The target was the 70 kDa antigen of Phocoenobacter uteri, or possibly a single domain of it. Its binding site lay mainly across strands and loops, where aromatic and aliphatic side chains sat among lysines.

Target sequence: MLGEIIEVCNYGYHVELSTDVVGLVHKSEITYFDRKPKTENYYKKGDKINVKLLKFNEQRVDLSIKQVEPNPYDIFIEQNQVGDVLNGVISNCVKFGYFVELVKGVEGLAHIKSNMNTQFNQGDRVSVEILSINNKKIALKVLK

Starting minibinder, 68 residues: SSEEEERQVDQLQSLADMLVATKGPRLTEKDVRENRAELEENSRGLSPRAQRIVMERHYELVREQRNQ

Here is the predicted structure of the unmutated complex.
């Protein structure tokens, strides 16, 4: 549904849907691609935006900008399955392994002990095999 | 911060899934103990609630495997 931003706050946007109907887009509902969005970087007062109704009651209307489009994870799991071999990019290195971005907005984890004695850095391109897909968690094996 | 702890919990839940997936379709009792030890080590310093969330993820995955 279409709405107009009438106020920009650090926690989100107040969006007018119709006369006397105002909802909130929390900052976590702006985009799938920024975990810590700053509201001033995305929209301004007067902007007309498409929103999805999440929840409403007599006290508040909760809205989303990002959920107008499908979650990238849901698209990914419709197109991929366990055993698939993909290219990805190391997005984060932690002491127990590597997070690998498979497509924009979707990442998996590869355990450090499965890496065949090769160390990787953030930004490295890698080939991976999907070991499991479960509730927005993707386990990977780095192939090289 | 609370946001940093939430991120660490999410990452450790990913570790739980990976540990179960890499040890095959049937975890032994030794596998379960080793997985839990690794999760506990990597969750040191998190709140008790955060540690429980991580360990619950692993428990559920093991239970699901054994009920198959």
């Amino acid at each position: 549904m279409l709405g107009e931003i009438i106020e920009v706050c650090n926690y989100g946007y107040h969006v007018e849907l119709s006369t006397d109907v105002v909802g909130l887009v929390h900052k976590s509902e702006i985009t799938y691609f920024d975990r810590k969005p700053k509201t001033e970087n995305y929209y301004k007062k007067g902007d007309k935006i498409n929103v999805k109704l999440l929840k409403f009651n007599e006290q508040r209307v909760d809205l989303s900008i990002k959920q107008v489009e499908p979650n990238p994870y849901d698209i990914f799991i419709e197109q991929n399955q366990v055993g698939d071999v993909l290219n990805g990019v190391i997005s984060n290195c932690v002491k127990f392994g590597y997070f690998v971005e498979l497509v924009k907005g979707v990442e998996g984890l590869a355990h450090i002990k499965s890496n065949m004695n090769t160390q990787f850095n953030q930004g490295d391109r890698v080939s991976v095999e999907i070991l499991s897909i479960n509730n927005k968690k993707i386990a990977l094996k780095v192939l090289k | 911060s609370s946001e940093e702890e939430e991120r660490q919990v999410d990452q450790l839940q990913s570790l739980a899934d990976m540990l179960v997936a890499t040890k095959g379709p049937r975890l032994t009792e030794k596998d379960v103990r080793e997985n839990r030890a690794e999760l506990e080590e990597n969750s040191r310093g998190l709140s008790p609630r955060a540690q429980r969330i991580v360990m619950e993820r692993h428990y559920e995955l093991v239970r699901e495997q054994r009920n198959q």

Binder helix 1 supplied most of the starting interface, resting against target F96, F99, L109, H111, K137 and A139. Helix 2 met target K95, F96 and H111, and helix 3 reached target N134. A script chose the substitutions and applied them to the best design so far, the incumbent. All structures and outcomes were computed, not measured in an assay.

## Mutant 1: Q11I

With Q11I, predicted affinity was neither clearly raised nor lowered relative to the starting design. In helix 1, isoleucine kept the glutamine's contact with target F99 and added target F96. Elsewhere contacts both formed and broke, with binder E38 losing its hydrogen bond to target H111, so the changes may have cancelled. The starting design remained the incumbent.

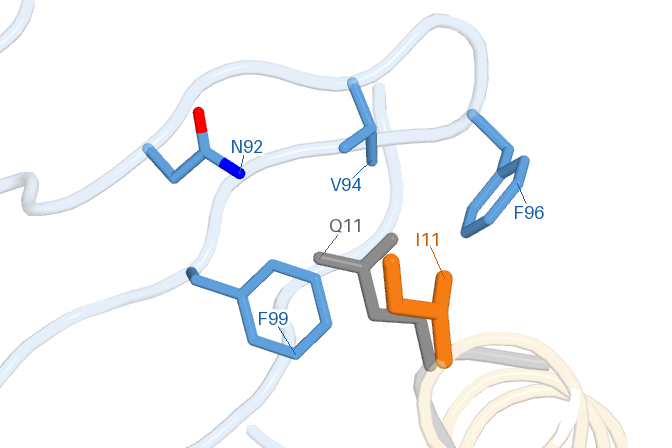
Q11I, with the old side chain in gray, the new in orange, and target N92, V94, F96 and F99 in blue. Here and below, any dashes link polar atoms that lie close in one sampled model; only those that persist from model to model count as bonds in the text.

## Mutant 2: N42Y and L61Q

Following N42Y and L61Q, the binder was predicted to bind more strongly. Y42 in helix 2 lay against target K95 and F96, as the asparagine had, but its ring plausibly offered them a broader surface. In helix 3, Q61 gave up the leucine's marginal contact with target N134. Their separate contributions were unresolved, and both were carried forward.

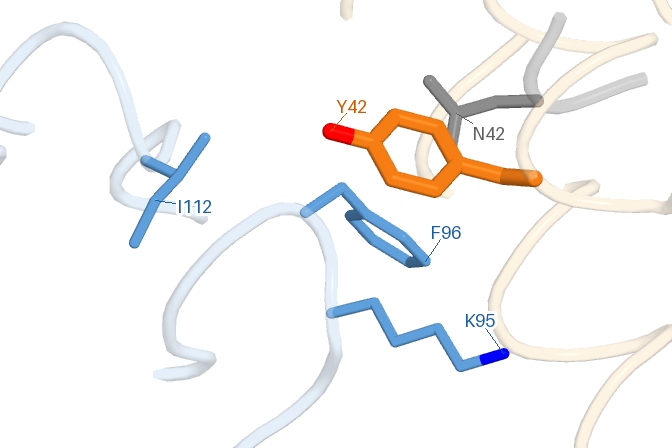
N42Y beside target K95, F96 and I112.

## Mutant 3: D17N and K23L

The D17N/K23L mutant, built from the new incumbent, was the weaker binder in prediction and was discarded. In helix 1, N17 still touched target K137 but exchanged the aspartate's salt bridge with it for a hydrogen bond to the target N134 backbone. Loop position 23 had no stable target contact before or after. The contacts did not reveal which substitution was responsible.

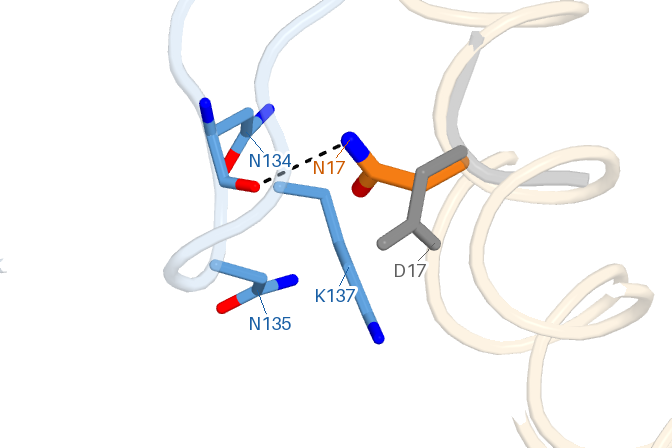
D17N near target N134, N135 and K137, with the old binder laid onto the new pose.

## Mutant 4: R7E and M18Y

For R7E with M18Y, computed binding showed a gain over the incumbent. In helix 1, R7 had only grazed target N92, whereas E7 formed a salt bridge with target K36. M18 had contacted target L109, H111 and A139; Y18 lay against target G108, L109, K137 and I138 and hydrogen-bonded to the target E107 backbone. Charge pairing, ring packing or both may have helped, and the pair was retained.

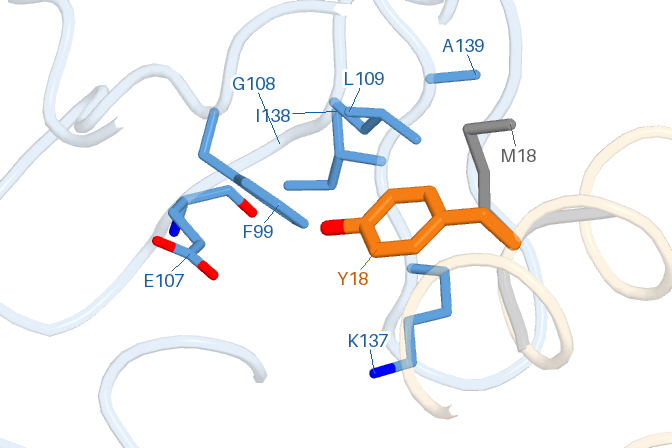
M18Y among target E107, G108, L109, K137 and I138.

## Mutant 5: L15Y and Q65M

With L15Y and Q65M, predicted affinity fell far below the incumbent's. L15 in helix 1 had rested on target F96. Tyrosine also reached target L109 and hydrogen-bonded to target H111, while binder E38 lost its own bond to that histidine, suggesting competition for it. Position 65 in helix 3 brushed target N135 either way. Neither substitution was kept.

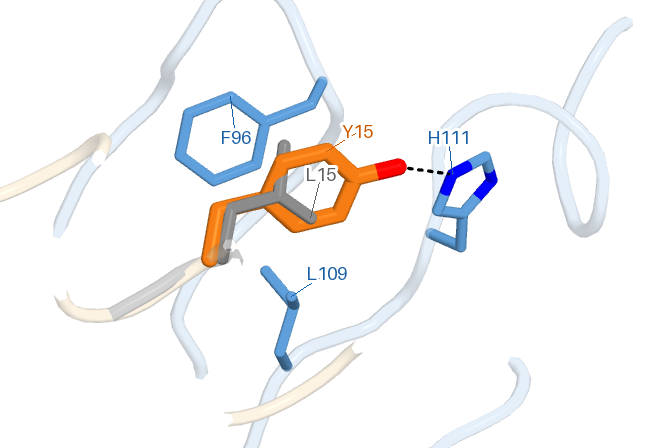
L15Y beside target F96, L109 and H111.

## Mutant 6: E7R and Q65V

After E7R and Q65V, the binder was expected to bind more weakly, and both were dropped. Restoring arginine removed the salt bridge to target K36, a plausible cost of swapping an acid for a base. However, V65 also lost a faint contact with target N135, and binder Q68 lost its hydrogen bond there, so the cause was not isolated.

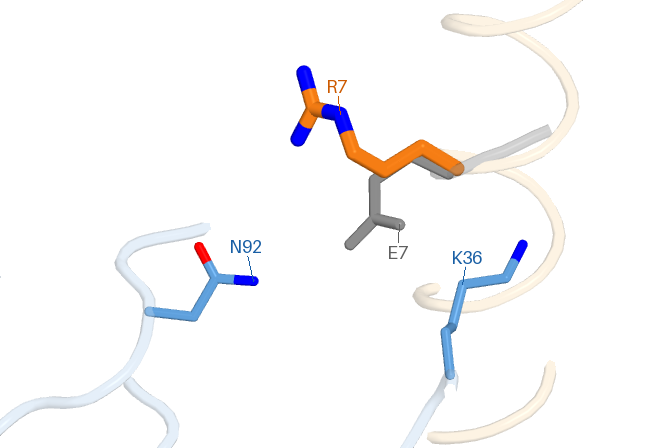
E7R near target K36 and N92.

## Mutant 7: Y42H

Built from the incumbent, the Y42H mutant was the weaker predicted binder. Histidine still contacted target K95 and F96, but its smaller, more polar ring probably covered them less well. Binder R57 also came close to the like-charged target K137. Tyrosine stayed.

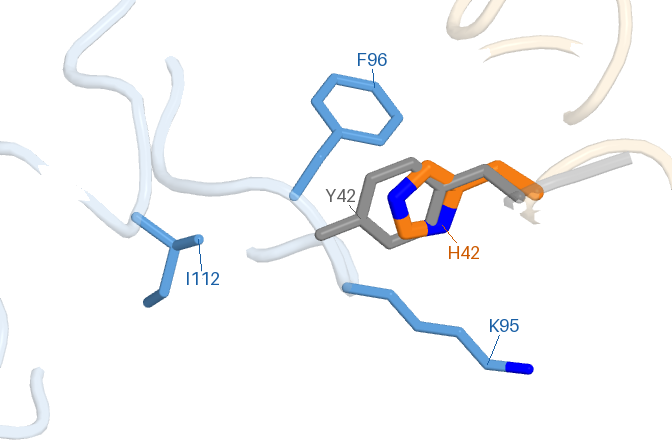
Y42H beside target K95, F96 and I112.

## Mutant 8: Q11L and L15Y

For Q11L with L15Y, modelled binding showed a loss, and the incumbent stood. Q11 had lain against target V94 and F96; leucine met target N92, V94 and F99. Y15 again bonded to target H111 as binder E38 let go. The recurrence suggested that tyrosine fitted poorly here, although it was never tested alone.

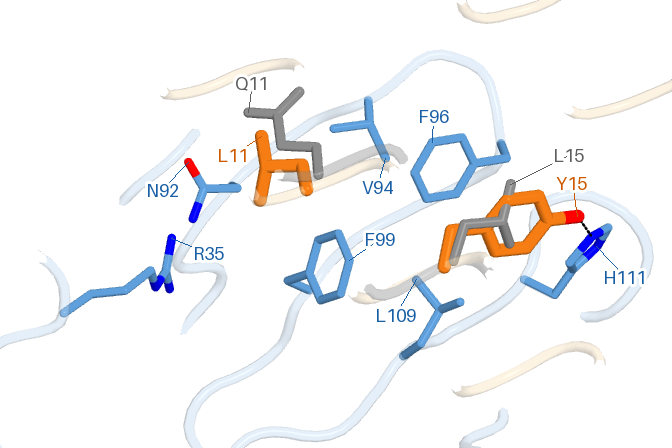
Q11L and L15Y with target N92, V94, F96, F99, L109 and H111.

## Mutant 9: L19F and T22I

With L19F and T22I, predicted affinity was lowered, and the pair was rejected. Both turned glancing helix 1 contacts into fuller ones, F19 with target H111 and I22 with target A139. This added packing did not explain the loss.

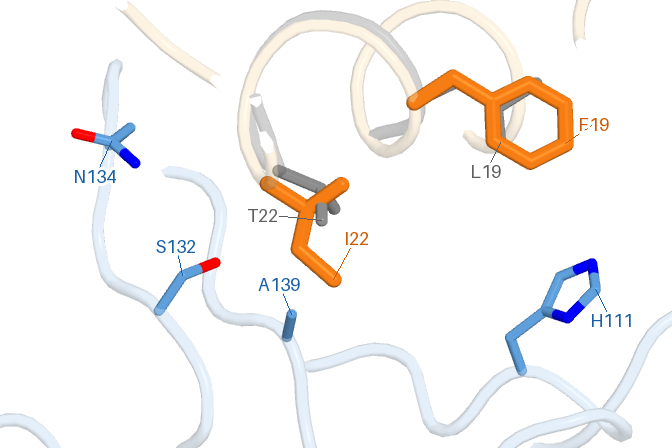
T22I and L19F near target H111, S132, N134 and A139.

## Mutant 10: Y42Q

Following Y42Q, the binder was predicted to bind more weakly. Glutamine only skimmed target K95 and F96, where tyrosine had packed. Together with the histidine result, this implied that the patch preferred a large aromatic ring, and Y42 was retained.

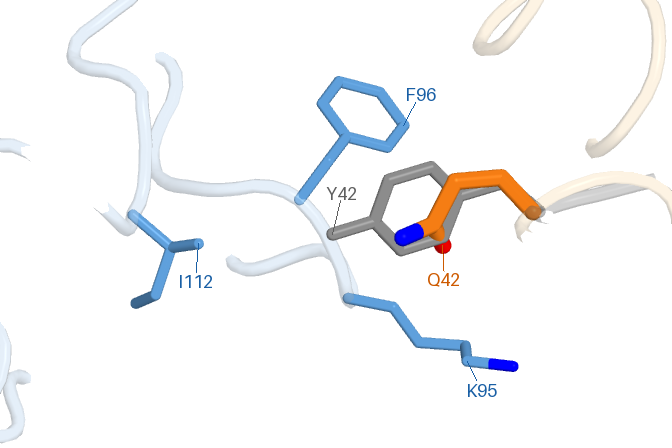
Y42Q beside target K95, F96 and I112.

## Mutant 11: E7K and Y18K

The E7K/Y18K mutant was predicted to be a far weaker binder than the incumbent and was discarded. It could not be placed reliably on the target, leaving its contacts unknown. The substitutions removed the acid paired with target K36 and the ring lying against target L109 and K137. Adding positive charges near target lysines may also have caused repulsion.

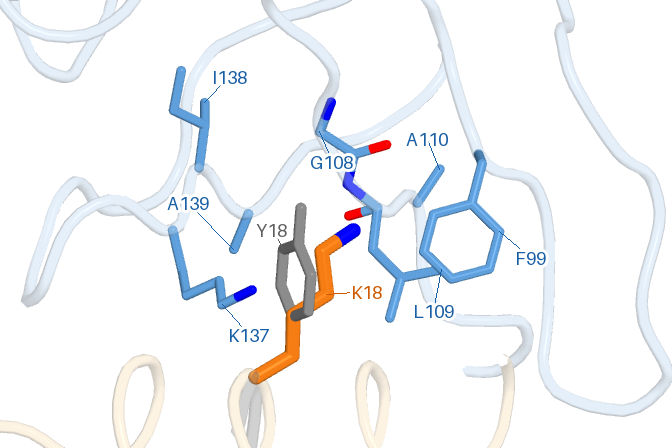
Y18K laid onto the earlier design's pose, near target G108, L109, K137 and I138.

## Mutant 12: E38Y

For E38Y, computed binding showed a large loss relative to the incumbent. Tyrosine in helix 2 leaned against target H111 but did not reproduce the glutamate's hydrogen bond, and binder Q68 lost its bond to target N135. The histidine apparently needed a well-placed polar partner more than added bulk, and E38 stayed.

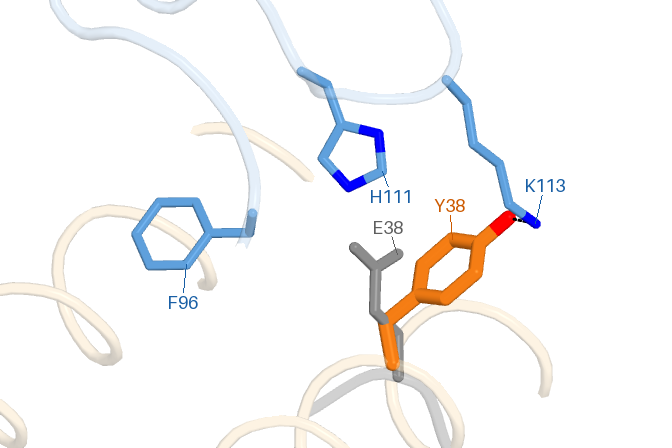
E38Y beside target F96, H111 and K113.

## Mutant 13: Y18L and Q68M

With Y18L and Q68M, predicted affinity was essentially unchanged, so the incumbent remained. L18 lacked the tyrosine's bond to the target E107 backbone and contacted target L109, A110, H111 and A139. Terminal M68 lost the glutamine's bond to target N135. The pose shifted, and new salt bridges from binder E3 and D10 to target K27 and R35, respectively, may have compensated.

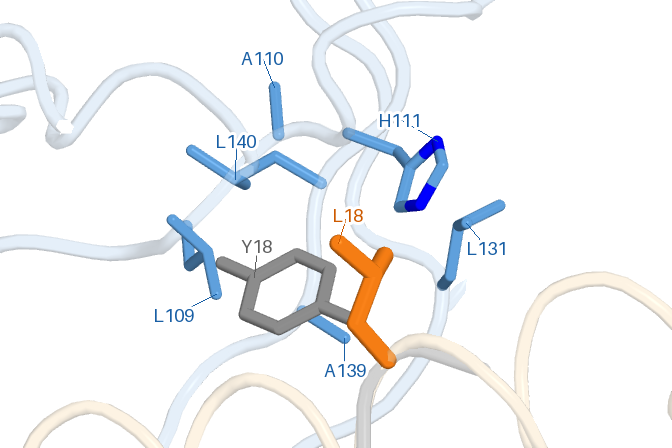
Y18L among target L109, A110, H111 and A139, with the old binder laid onto the new pose.

## Mutant 14: L15M

After L15M, the binder was expected to bind more weakly, and leucine was kept. Both side chains touched target F96, so the contacts offered no explanation. Branched leucine may simply have fitted better than the longer, more flexible methionine.

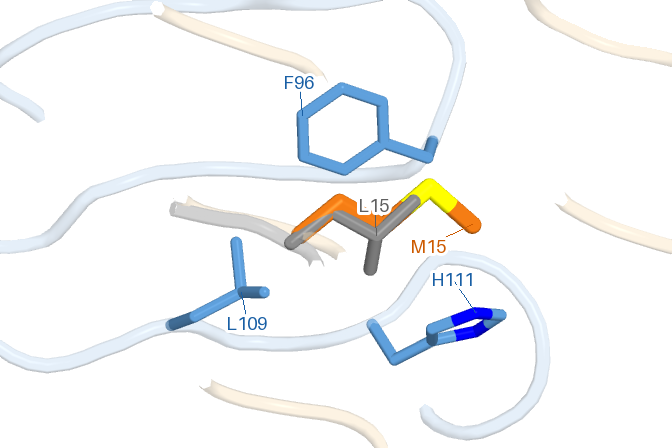
L15M beside target F96, L109 and H111.

## Mutant 15: D17N

The single D17N mutant, built from the incumbent, was the stronger predicted binder and replaced it. N17 stayed against target K137 without the salt bridge. The pose shifted: binder D10 gained a salt bridge and a backbone hydrogen bond with that lysine, binder E3 paired with target K27, and binder Y18 moved onto target H111, L131 and A139.

Removing one acid may have freed the lysine for another. The earlier predicted loss with D17N could have reflected either K23L or the different background.

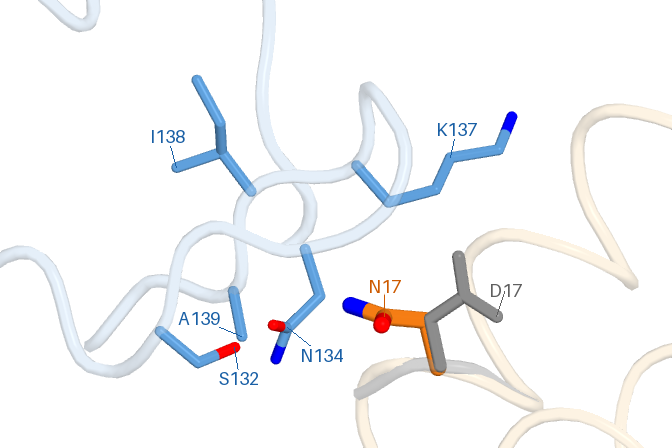
D17N near target S132, N134 and K137, with the old binder laid onto the new pose.

## Mutant 16: Y18E and Q61L

For Y18E with Q61L, modelled binding showed a loss against the new incumbent. E18 still touched target H111 and A139 but no longer target L131, and it brought a charge to a largely nonpolar patch. Binder Q61 and E64 had by now formed hydrogen bonds to target N135, and both were lost. Either substitution could have been costly, and neither was kept.

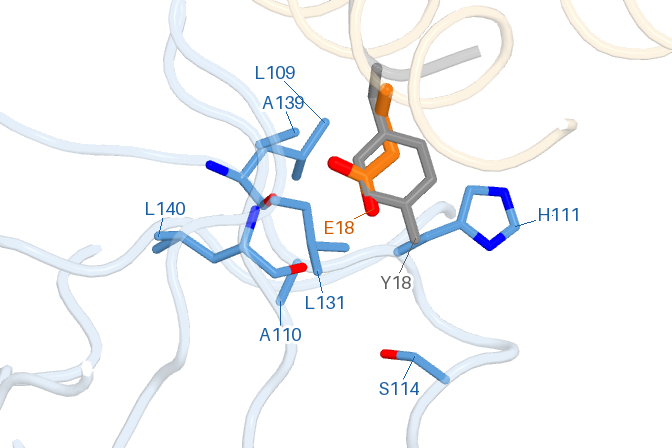
Y18E among target L109, H111, L131 and A139.

## Mutant 17: Y42I and R57E

With Y42I and R57E, predicted affinity was lowered, and the incumbent stood. Isoleucine retained target F96 but lost target K95, consistent with a preference for tyrosine's broad ring. In helix 3, E57 lost the arginine's light contacts with target N134, N135 and K137, which may also have mattered.

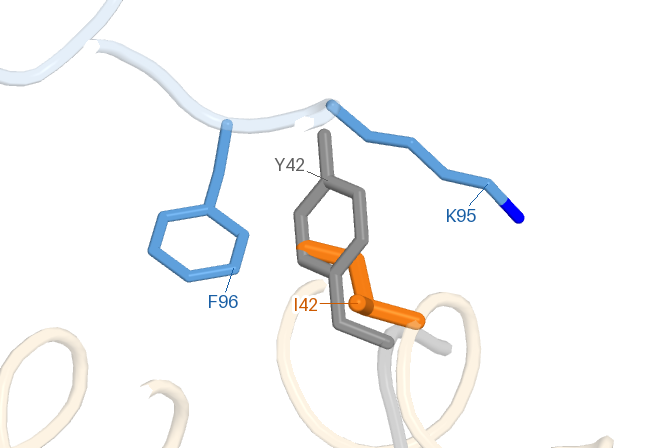
Y42I beside target K95 and F96.

## Mutant 18: S14D

Following S14D, the binder was predicted to bind more weakly. Serine in helix 1 had nestled against target F99, L109 and K137, hydrogen-bonding to the lysine. Aspartate made a salt bridge there but left target L109, while binder D10 lost both bonds to target K137 and binder E3 lost target K27. The new ion pair seemed to displace more than it supplied, and serine stayed.

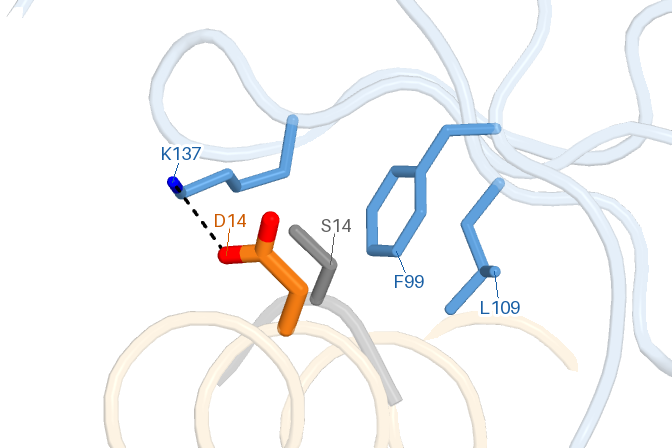
S14D beside target F99, L109 and K137.

## The final design

Mutant 15 was the best design overall. It carried R7E, D17N, M18Y, N42Y and L61Q, and was predicted to bind far more strongly than the starting design, with a confidently modelled interface.

Final sequence: SSEEEEEQVDQLQSLANYLVATKGPRLTEKDVRENRAELEEYSRGLSPRAQRIVMERHYEQVREQRNQ

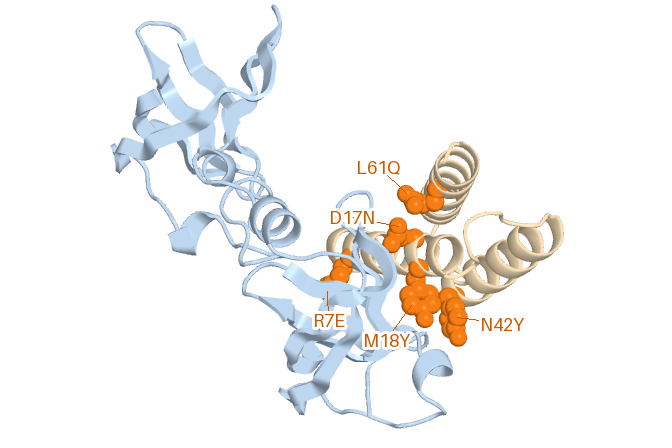
The final complex, with the target in pale blue, the binder in pale orange and side chains that differ from the start as orange spheres.

The predictions favored acids early in binder helix 1, with E3 facing target K27, E7 facing target K36, and D10 facing target R35 and K137. Further along, they favored neutral polar residues, S14 and N17, around target K137, and leucine at 15, which joined binder L12 against target F96. Binder position 18 appeared to suit tyrosine or perhaps leucine.

The clearest preferences lay in helix 2: glutamate at 38 to hydrogen-bond with target H111, and tyrosine at 42 to cover target K95 and F96. In helix 3, polar Q61 and E64 bonded to target N135, although their contributions were not isolated.

In the binder, the predictions disfavored aspartate at 14, methionine at 15, tyrosine at 38 and smaller side chains at 42. Paired substitutions also argued, less directly, against a base at 7, tyrosine at 15, either charge at 18 and extra bulk at 19 and 22. New contacts with target H111 or K137 tended not to pay when they displaced binder E38 or D10.